Biochemist: Which surface does this nanobody cover on its target, a Myxococcales protein containing a co-chaperone DjlA N-terminal domain?

Target: MIPDERVAYALAAWKRFDESVPDTLLRAVAGAFVLVATCDGDLSDSEANRFLEMLGSKADALSPLDFDELSQTFQDLSGAMISDPGDGRRLALEYVARVKDTPQYAELVSGAAQIAASADGRIELVEEKVMGNIRDALGIPRPK

Starting nanobody: EVQLVESGGGLVQAGGSLRLSCVASGINLGNSTMAWYRQPPGNERDWVATISRRVILYADSVKGRFTVSRDNAKNTLYLQMNSLEPEDTATYYCWDQKNIIWGQGTLVTVSS

The two are predicted to dock like this:
Amino acid sequence: MIPDERVAYALAAWKRFDESVPDTLLRAVAGAFVLVATCDGDLSDSEANRFLEMLGSKADALSPLDFDELSQTFQDLSGAMISDPGDGRRLALEYVARVKDTPQYAELVSGAAQIAASADGRIELVEEKVMGNIRDALGIPRPK
Amino acid sequence: EVQLVESGGGLVQAGGSLRLSCVASGINLGNSTMAWYRQPPGNERDWVATISRRVILYADSVKGRFTVSRDNAKNTLYLQMNSLEPEDTATYYCWDQKNIIWGQGTLVTVSS
Repeated sequence: MIPDERVAYALAAWKRFDESVPDTLLRAVAGAFVLVATCDGDLSDSEANRFLEMLGSKADALSPLDFDELSQTFQDLSGAMISDPGDGRRLALEYVARVKDTPQYAELVSGAAQIAASADGRIELVEEKVMGNIRDALGIPRPK
Repeated sequence: EVQLVESGGGLVQAGGSLRLSCVASGINLGNSTMAWYRQPPGNERDWVATISRRVILYADSVKGRFTVSRDNAKNTLYLQMNSLEPEDTATYYCWDQKNIIWGQGTLVTVSS
């Protein structure tokens, strides 16, 4: 499946999700977003803000999520990442891993990461640097 | 209806200070991600600072000189600008991330 088809599939999966989004899923999405935002190095204030602008533009695409809470959780993790990149990265992966026992949520989180990576214009870099770690945390096999 | 109104702009000498206000209606600033942007004359809009519930981000060019705060009781966002330089001359806008809403702007002119 080529990247554009993966993103379209992920968008459709989020659009079909008609339940309340539990806090664990929301936090896992925020964790994945911070990992995508830091795919090529440490996070700066300007990089975190650029990603927040992008998230605002995609609010409708991820409409089942409480957007205010998603943005606040992302910013909390971004702050942690800026202060201590190692601990921030560990915390982001921990949030992602909390949904690994729910395959539907794991697929939604993986899809959200790809949506964000595509919107950020860095889907190839994110696939190279970050998606393997996200898939491992979610219990999803890495593609060969 | 969400509305943002900036005020407090004016003419100030280099090295001086100004405090800008952004009064919001139709949203609760306490739970919103808000930002300040500025547009220098003849240039594109530049990011200045973003504030969330617990985190504040600053552009490198203003870090240490500008401070963002808010008063939730007055539903007002502030930008305290110290050690102003002529390069800070711009129309300053507040911005609401969720609704993608801008205010009308307030002009700050810093003379040398």

Structural biologist: A helical face where the target's acidic D45, E53, D68 and D76 accompany polar N49, Q72 and Q75. Every structure and binding outcome here is a model's prediction, with nothing measured. Numbering runs sequentially along each chain, without an antibody scheme.

Biochemist: In the binder's CDR2, V55 packs against target Q75, I56 has no steady partner, and Y58's backbone hydrogen-bonds to target D45. Are V55->D, I56->S and Y58->S together harmful or helpful?

Structural biologist: Harmful, by prediction, and the mutant cannot be placed reliably. Aspartate may suit this acidic face poorly, but the substitutions are inseparable.

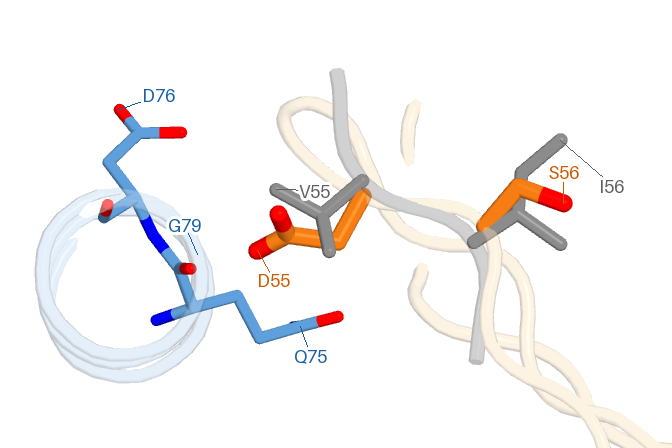
V55->D and I56->S near target Q75, D76 and G79, with old side chains gray, new ones orange and target residues blue. Throughout, dashed lines are the polar contacts of just the one model drawn; the text follows the consensus of the predictions, so the two can differ.

Biochemist: CDR3's Q97 hydrogen-bonds to target S71 and L52's backbone, and rests against F67. Could Q97->N weaken the interaction?

Structural biologist: Unlikely; it should strengthen it, so this becomes the working design. N97 keeps the L52 and F67 contacts but loses the S71 bond, and binder T33 loses its hydrogen bonds. The shorter amide may fit better, though the contacts don't explain the gain.

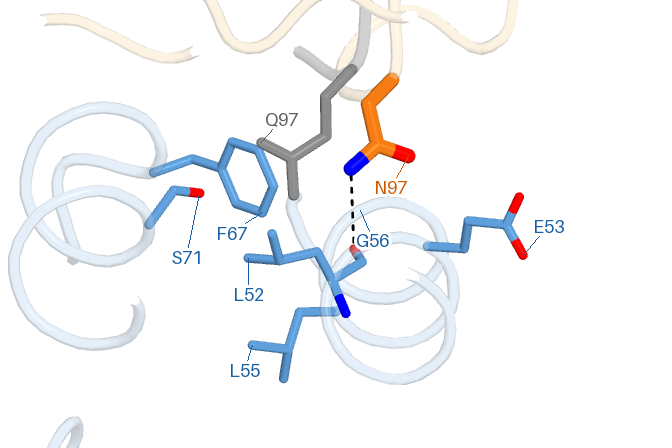
Q97->N beside target L52, F67 and S71.

Biochemist: CDR1's N31 only grazes target D68. What does N31->A do to affinity?

Structural biologist: Nothing meaningful is predicted, so N31 stays. Alanine is equally peripheral.

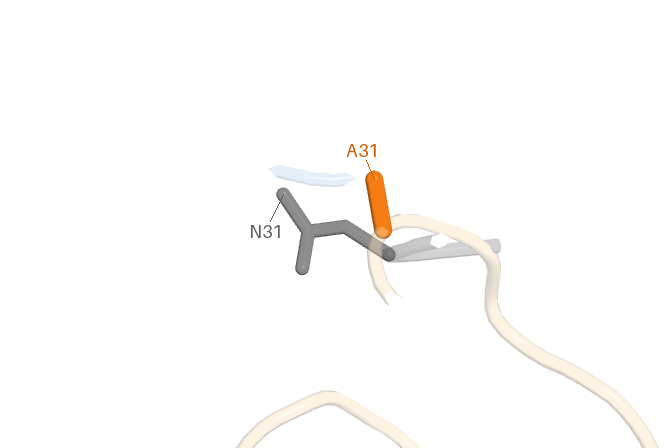
N31->A, with no target residue close enough to draw.

Biochemist: Take N31->K, L57->F and I100->R. Besides that marginal N31, CDR2's L57 packs against target D45, A48 and N49, and CDR3's I100 brushes target G56 and S57. Better or worse binding?

Structural biologist: Predicted better, and all three enter the working design. K31's backbone bonds to target Q72. F57 leaves target N49 but adds Q75, S78 and I82, while R100 bonds to target E53's backbone and packs against S57. The ring plausibly covers more nonpolar surface, but no substitution can claim the credit alone.

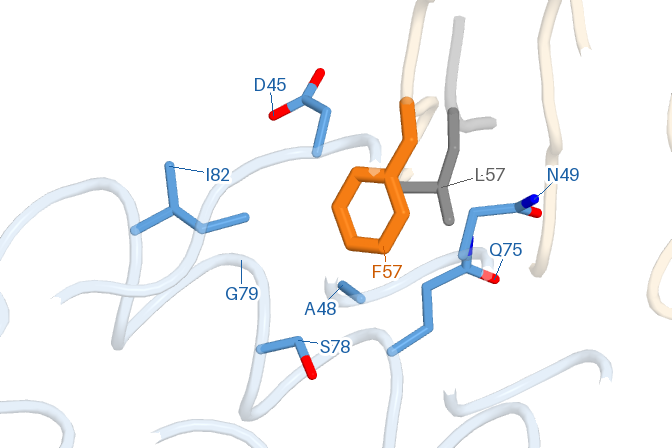
L57->F among target D45, A48, Q75, S78 and I82.

Biochemist: CDR2's S52 packs against target Q72 and Q75, hydrogen-bonding to the latter, and R100 holds target E53 and S57. Is S52->A with R100->Y harmful or helpful?

Structural biologist: Harmful, the model says. A52 packs without hydrogen bonds, and Y100 merely skims target S57. Lost polar contacts or lost positive charge could be responsible.

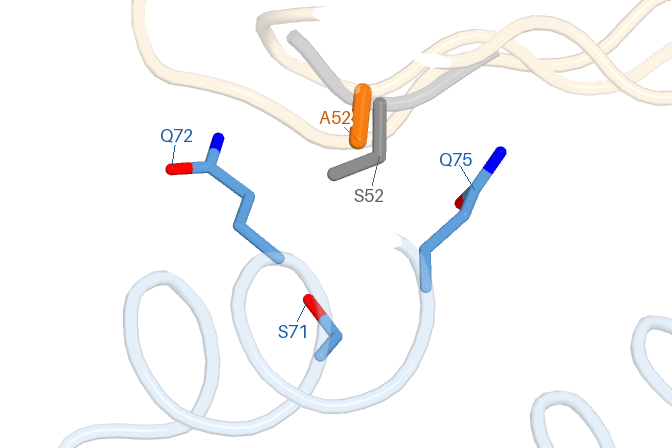
S52->A beside target S71, Q72 and Q75.

Biochemist: Binder K31 bonds to target Q72, V55 lies against Q75, and R100 against E53 and S57. Could K31->N, V55->L and R100->K weaken the interaction?

Structural biologist: Yes, probably by a lot. N31 keeps the backbone bond, but L55 shifts to target D76, K100 hardly reaches the target, and binder F57 loses target I82. Even conservative substitutions may unsettle the fit.

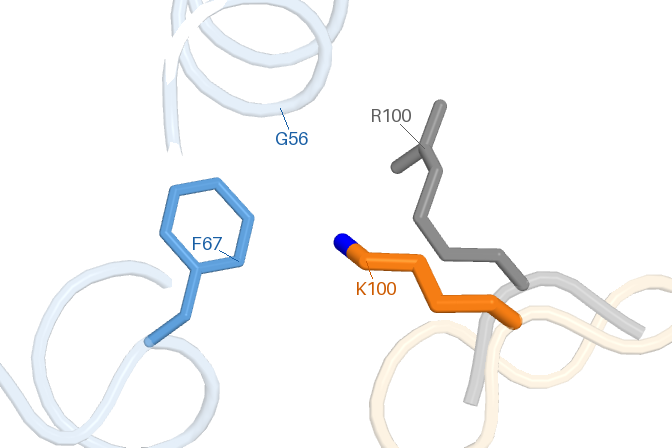
R100->K near target G56 and F67.

Biochemist: What does Y58->N do to affinity, given the binder's backbone bond from there to target D45?

Structural biologist: Predicted affinity holds steady, and Y58 stays. The bond survives, presumably because it needs no particular side chain.

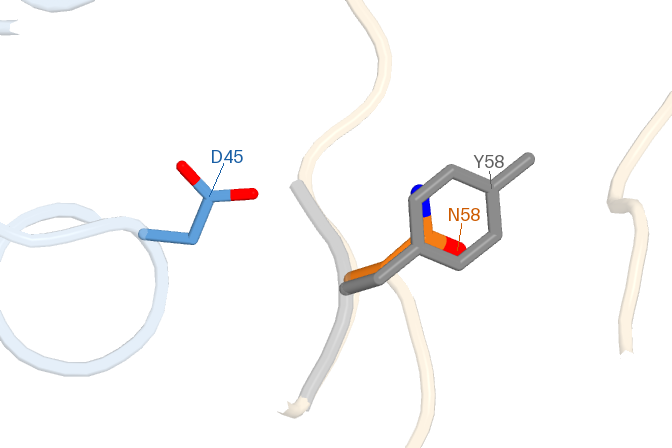
Y58->N beside target D45.

Biochemist: CDR1's G30 just brushes target Q72. Would G30->R bind better or worse?

Structural biologist: Neither, by prediction, so glycine stays. Arginine also only brushes Q72 and finds no acidic partner.

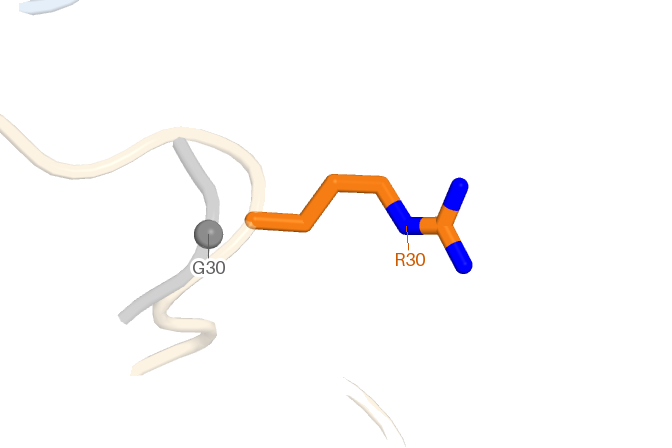
G30->R, with no target residue close enough to draw.

Biochemist: Binder K31 bonds to target Q72, and S52 contacts Q72 and Q75. Is K31->F with S52->T harmful or helpful?

Structural biologist: Very harmful in the prediction. F31 loses the backbone bond and grazes target D68, while T52 keeps serine's contacts. That hints at the phenylalanine, although threonine's extra methyl could also crowd the interface.

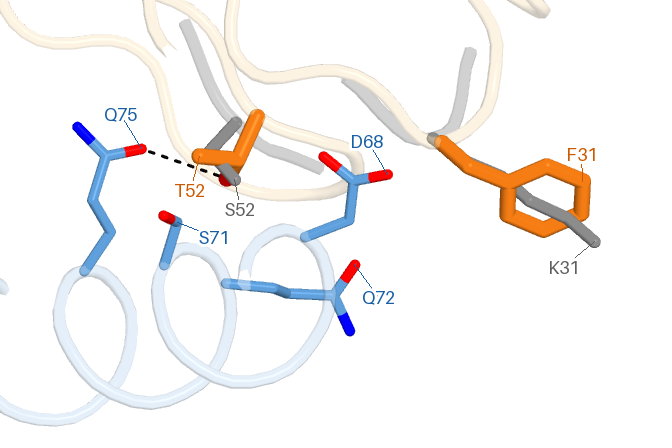
K31->F and S52->T near target D68, Q72 and Q75.

Biochemist: Next to that same S52, binder I51 scarcely meets target Q75. Could I51->T with S52->D weaken the interaction?

Structural biologist: Yes, a large loss is expected, with no dependable pose. Aspartate near target D76 may be repelled, or losing isoleucine may destabilize the loop.

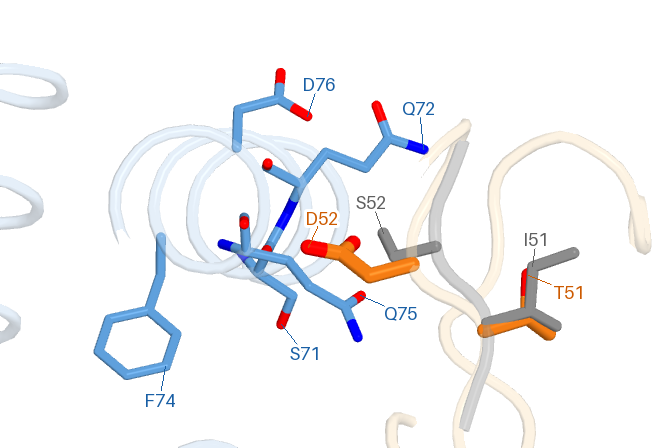
I51->T and S52->D near target Q72, Q75 and D76.

Biochemist: Binder R53 salt-bridges target E69 and D76 and bonds to Q72, I56 grazes D45, and F57 spans D45 to I82. What do R53->H, I56->K and F57->Y do to affinity?

Structural biologist: They lower predicted affinity sharply. H53 retains only packing against target Q72, and K56 stays marginal. Y57 bonds to target S78 and Q75's backbone but loses I82. The new hydrogen bonds apparently cannot replace the lost bridges and nonpolar contact.

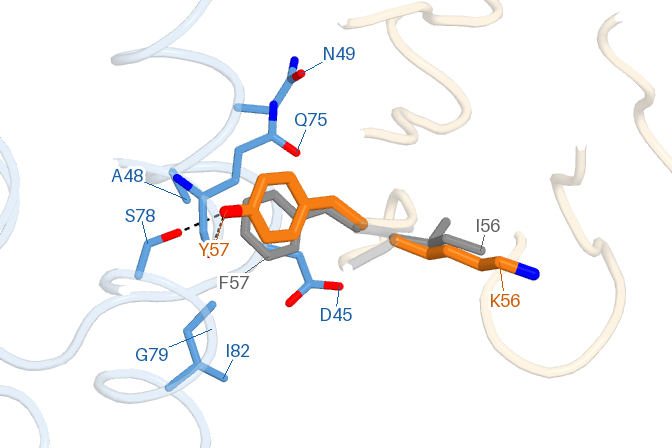
I56->K and F57->Y near target D45, Q75, S78 and I82.

Biochemist: Back at binder Y58, with its backbone bond to target D45, would Y58->F bind better or worse?

Structural biologist: About the same, by prediction, so tyrosine stays. The bond persists, and the hydroxyl seems dispensable.

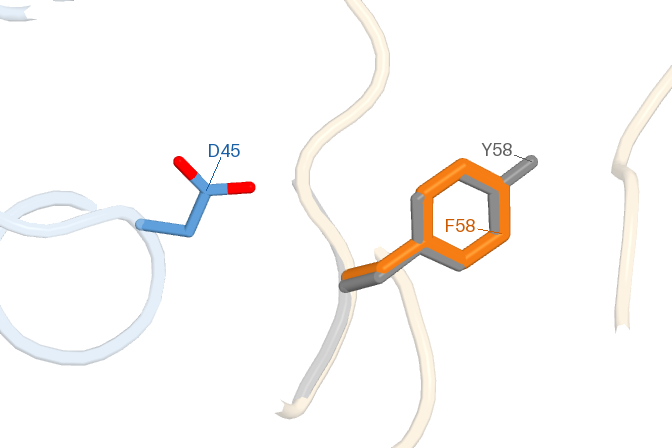
Y58->F beside target D45.

Biochemist: Binder K31's backbone bonds to target Q72. Is K31->N alone harmful or helpful?

Structural biologist: Predicted helpful, and it joins the working design. N31 keeps that bond. Binder T33 regains its bond to target Q75 and Y37 its packing against E53, while binder S52 loses its bonds to Q75. The benefit may be an indirect resettling. It also suggests that V55->L or R100->K drove the earlier loss involving this reversion.

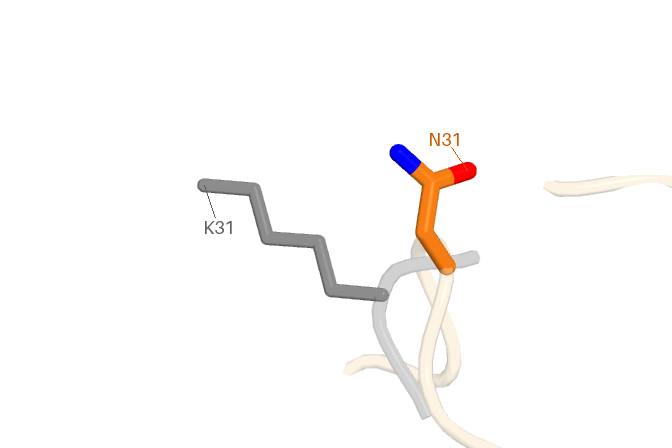
K31->N, with no target residue close enough to draw.

Biochemist: Binder V55 packs against target Q75. Could V55->F weaken the interaction?

Structural biologist: Yes, most likely severely. The nanobody adopts a different pose, with F55 against target L52, E53, F67 and S71. The original site probably lacks room for a ring.

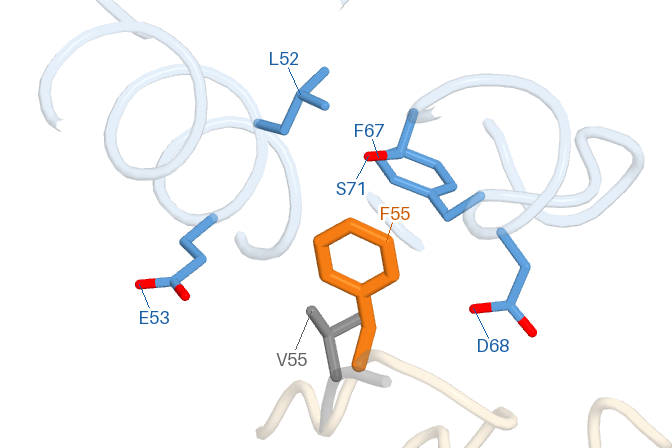
V55->F with target L52, E53, F67 and S71.

Biochemist: CDR1's T33 hydrogen-bonds to target Q72 and Q75. What does T33->Y do to affinity?

Structural biologist: Predicted affinity holds, and threonine stays. Y33 packs against target L52, S71, Q72 and Q75 and bonds to D68 and Q75, but binder R53 and R54 lose their salt bridges to D76. Gains and losses may cancel.

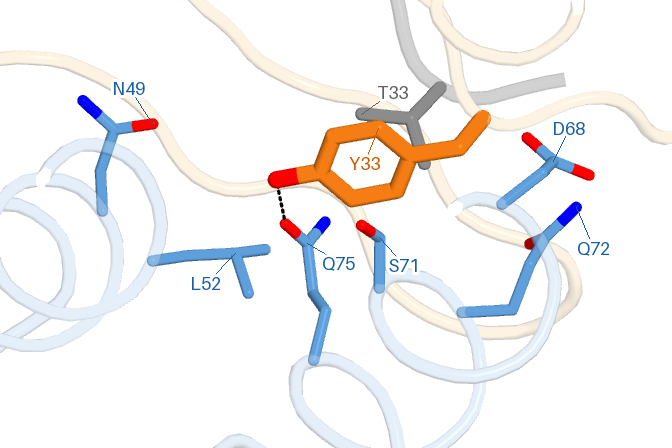
T33->Y among target L52, D68, S71, Q72 and Q75.

Biochemist: T33 still has those bonds, while R100 now only skims target G56 and F67. Would T33->S with R100->D bind better or worse?

Structural biologist: Far worse, the model predicts. S33 loses its hydrogen bonds, and D100 has no steady contact. Threonine's methyl may help position its hydroxyl, and aspartate may be unwelcome near an acidic surface.

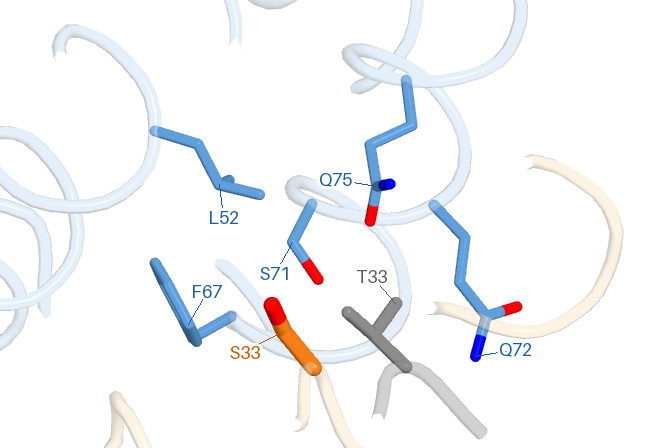
T33->S near target S71, Q72 and Q75.

Biochemist: Binder S52 now simply packs against target Q75, and I56 grazes D45. Is S52->G with I56->V harmful or helpful?

Structural biologist: Helpful, by prediction, and both enter the working design. Both new residues touch the target only lightly, but binder T33 gains packing against Q75 and a backbone bond to D68. Less bulk may let neighbors settle closer, though neither substitution is isolated.

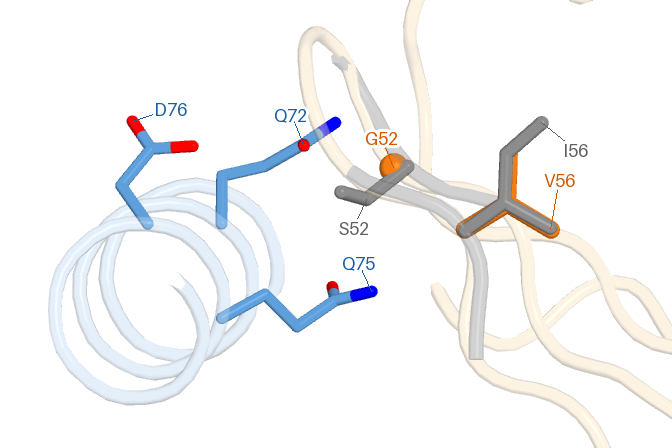
S52->G and I56->V near target Q72, Q75 and D76.

Biochemist: Binder Y58 retains its backbone bond to target D45. Could Y58->H weaken the interaction?

Structural biologist: Unlikely; it should stay similar, so Y58 remains. Histidine keeps the bond, again suggesting that the backbone does the work.

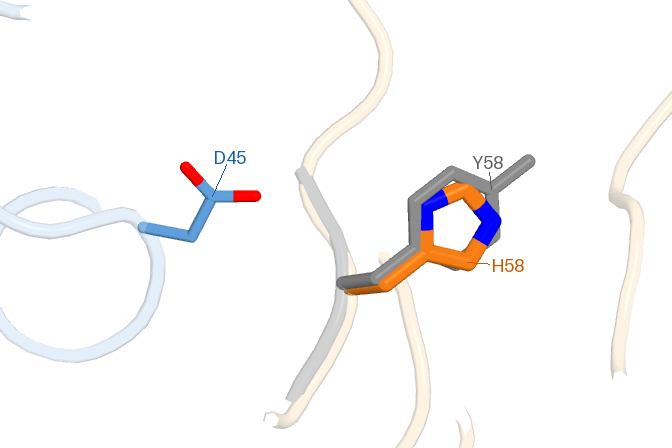
Y58->H beside target D45.

Biochemist: Which design is best overall?

Structural biologist: The one carrying S52->G, I56->V, L57->F, Q97->N and I100->R. It is predicted to bind far better than the start, with a confidently modelled interface.

Final nanobody: EVQLVESGGGLVQAGGSLRLSCVASGINLGNSTMAWYRQPPGNERDWVATIGRRVVFYADSVKGRFTVSRDNAKNTLYLQMNSLEPEDTATYYCWDNKNRIWGQGTLVTVSS

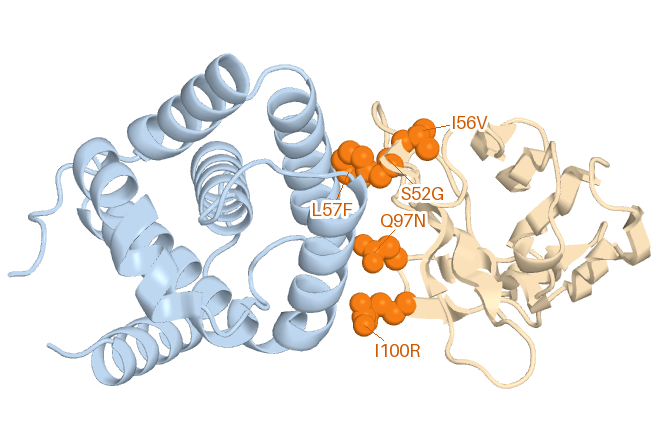
The final complex, with the target pale blue, the binder pale orange and changed side chains as orange spheres.

Biochemist: So what does this target want from a binder?

Structural biologist: The predictions favor positive charges that meet its acids: binder R53 at target E69 and D76, R54 at D76, and K63 at D45. Binder Y37 bonds to target E53, and W47 and T50 to N49, although these, like R54 and K63, are never varied. The predictions also favor phenylalanine at binder 57, reaching target I82, compact valine at 55, and threonine or tyrosine at 33, all contacting target Q75. Asparagine suits binder 97, against target F67 and S71, and is preferred to lysine at 31. Glycine at 52 and arginine at 100 are supported only in combinations, while 58 tolerates varied side chains.

The predictions argue against bulk at binder 55 and, less certainly because other substitutions come along, against giving up R53 or placing aspartate at binder 52, 55 or 100.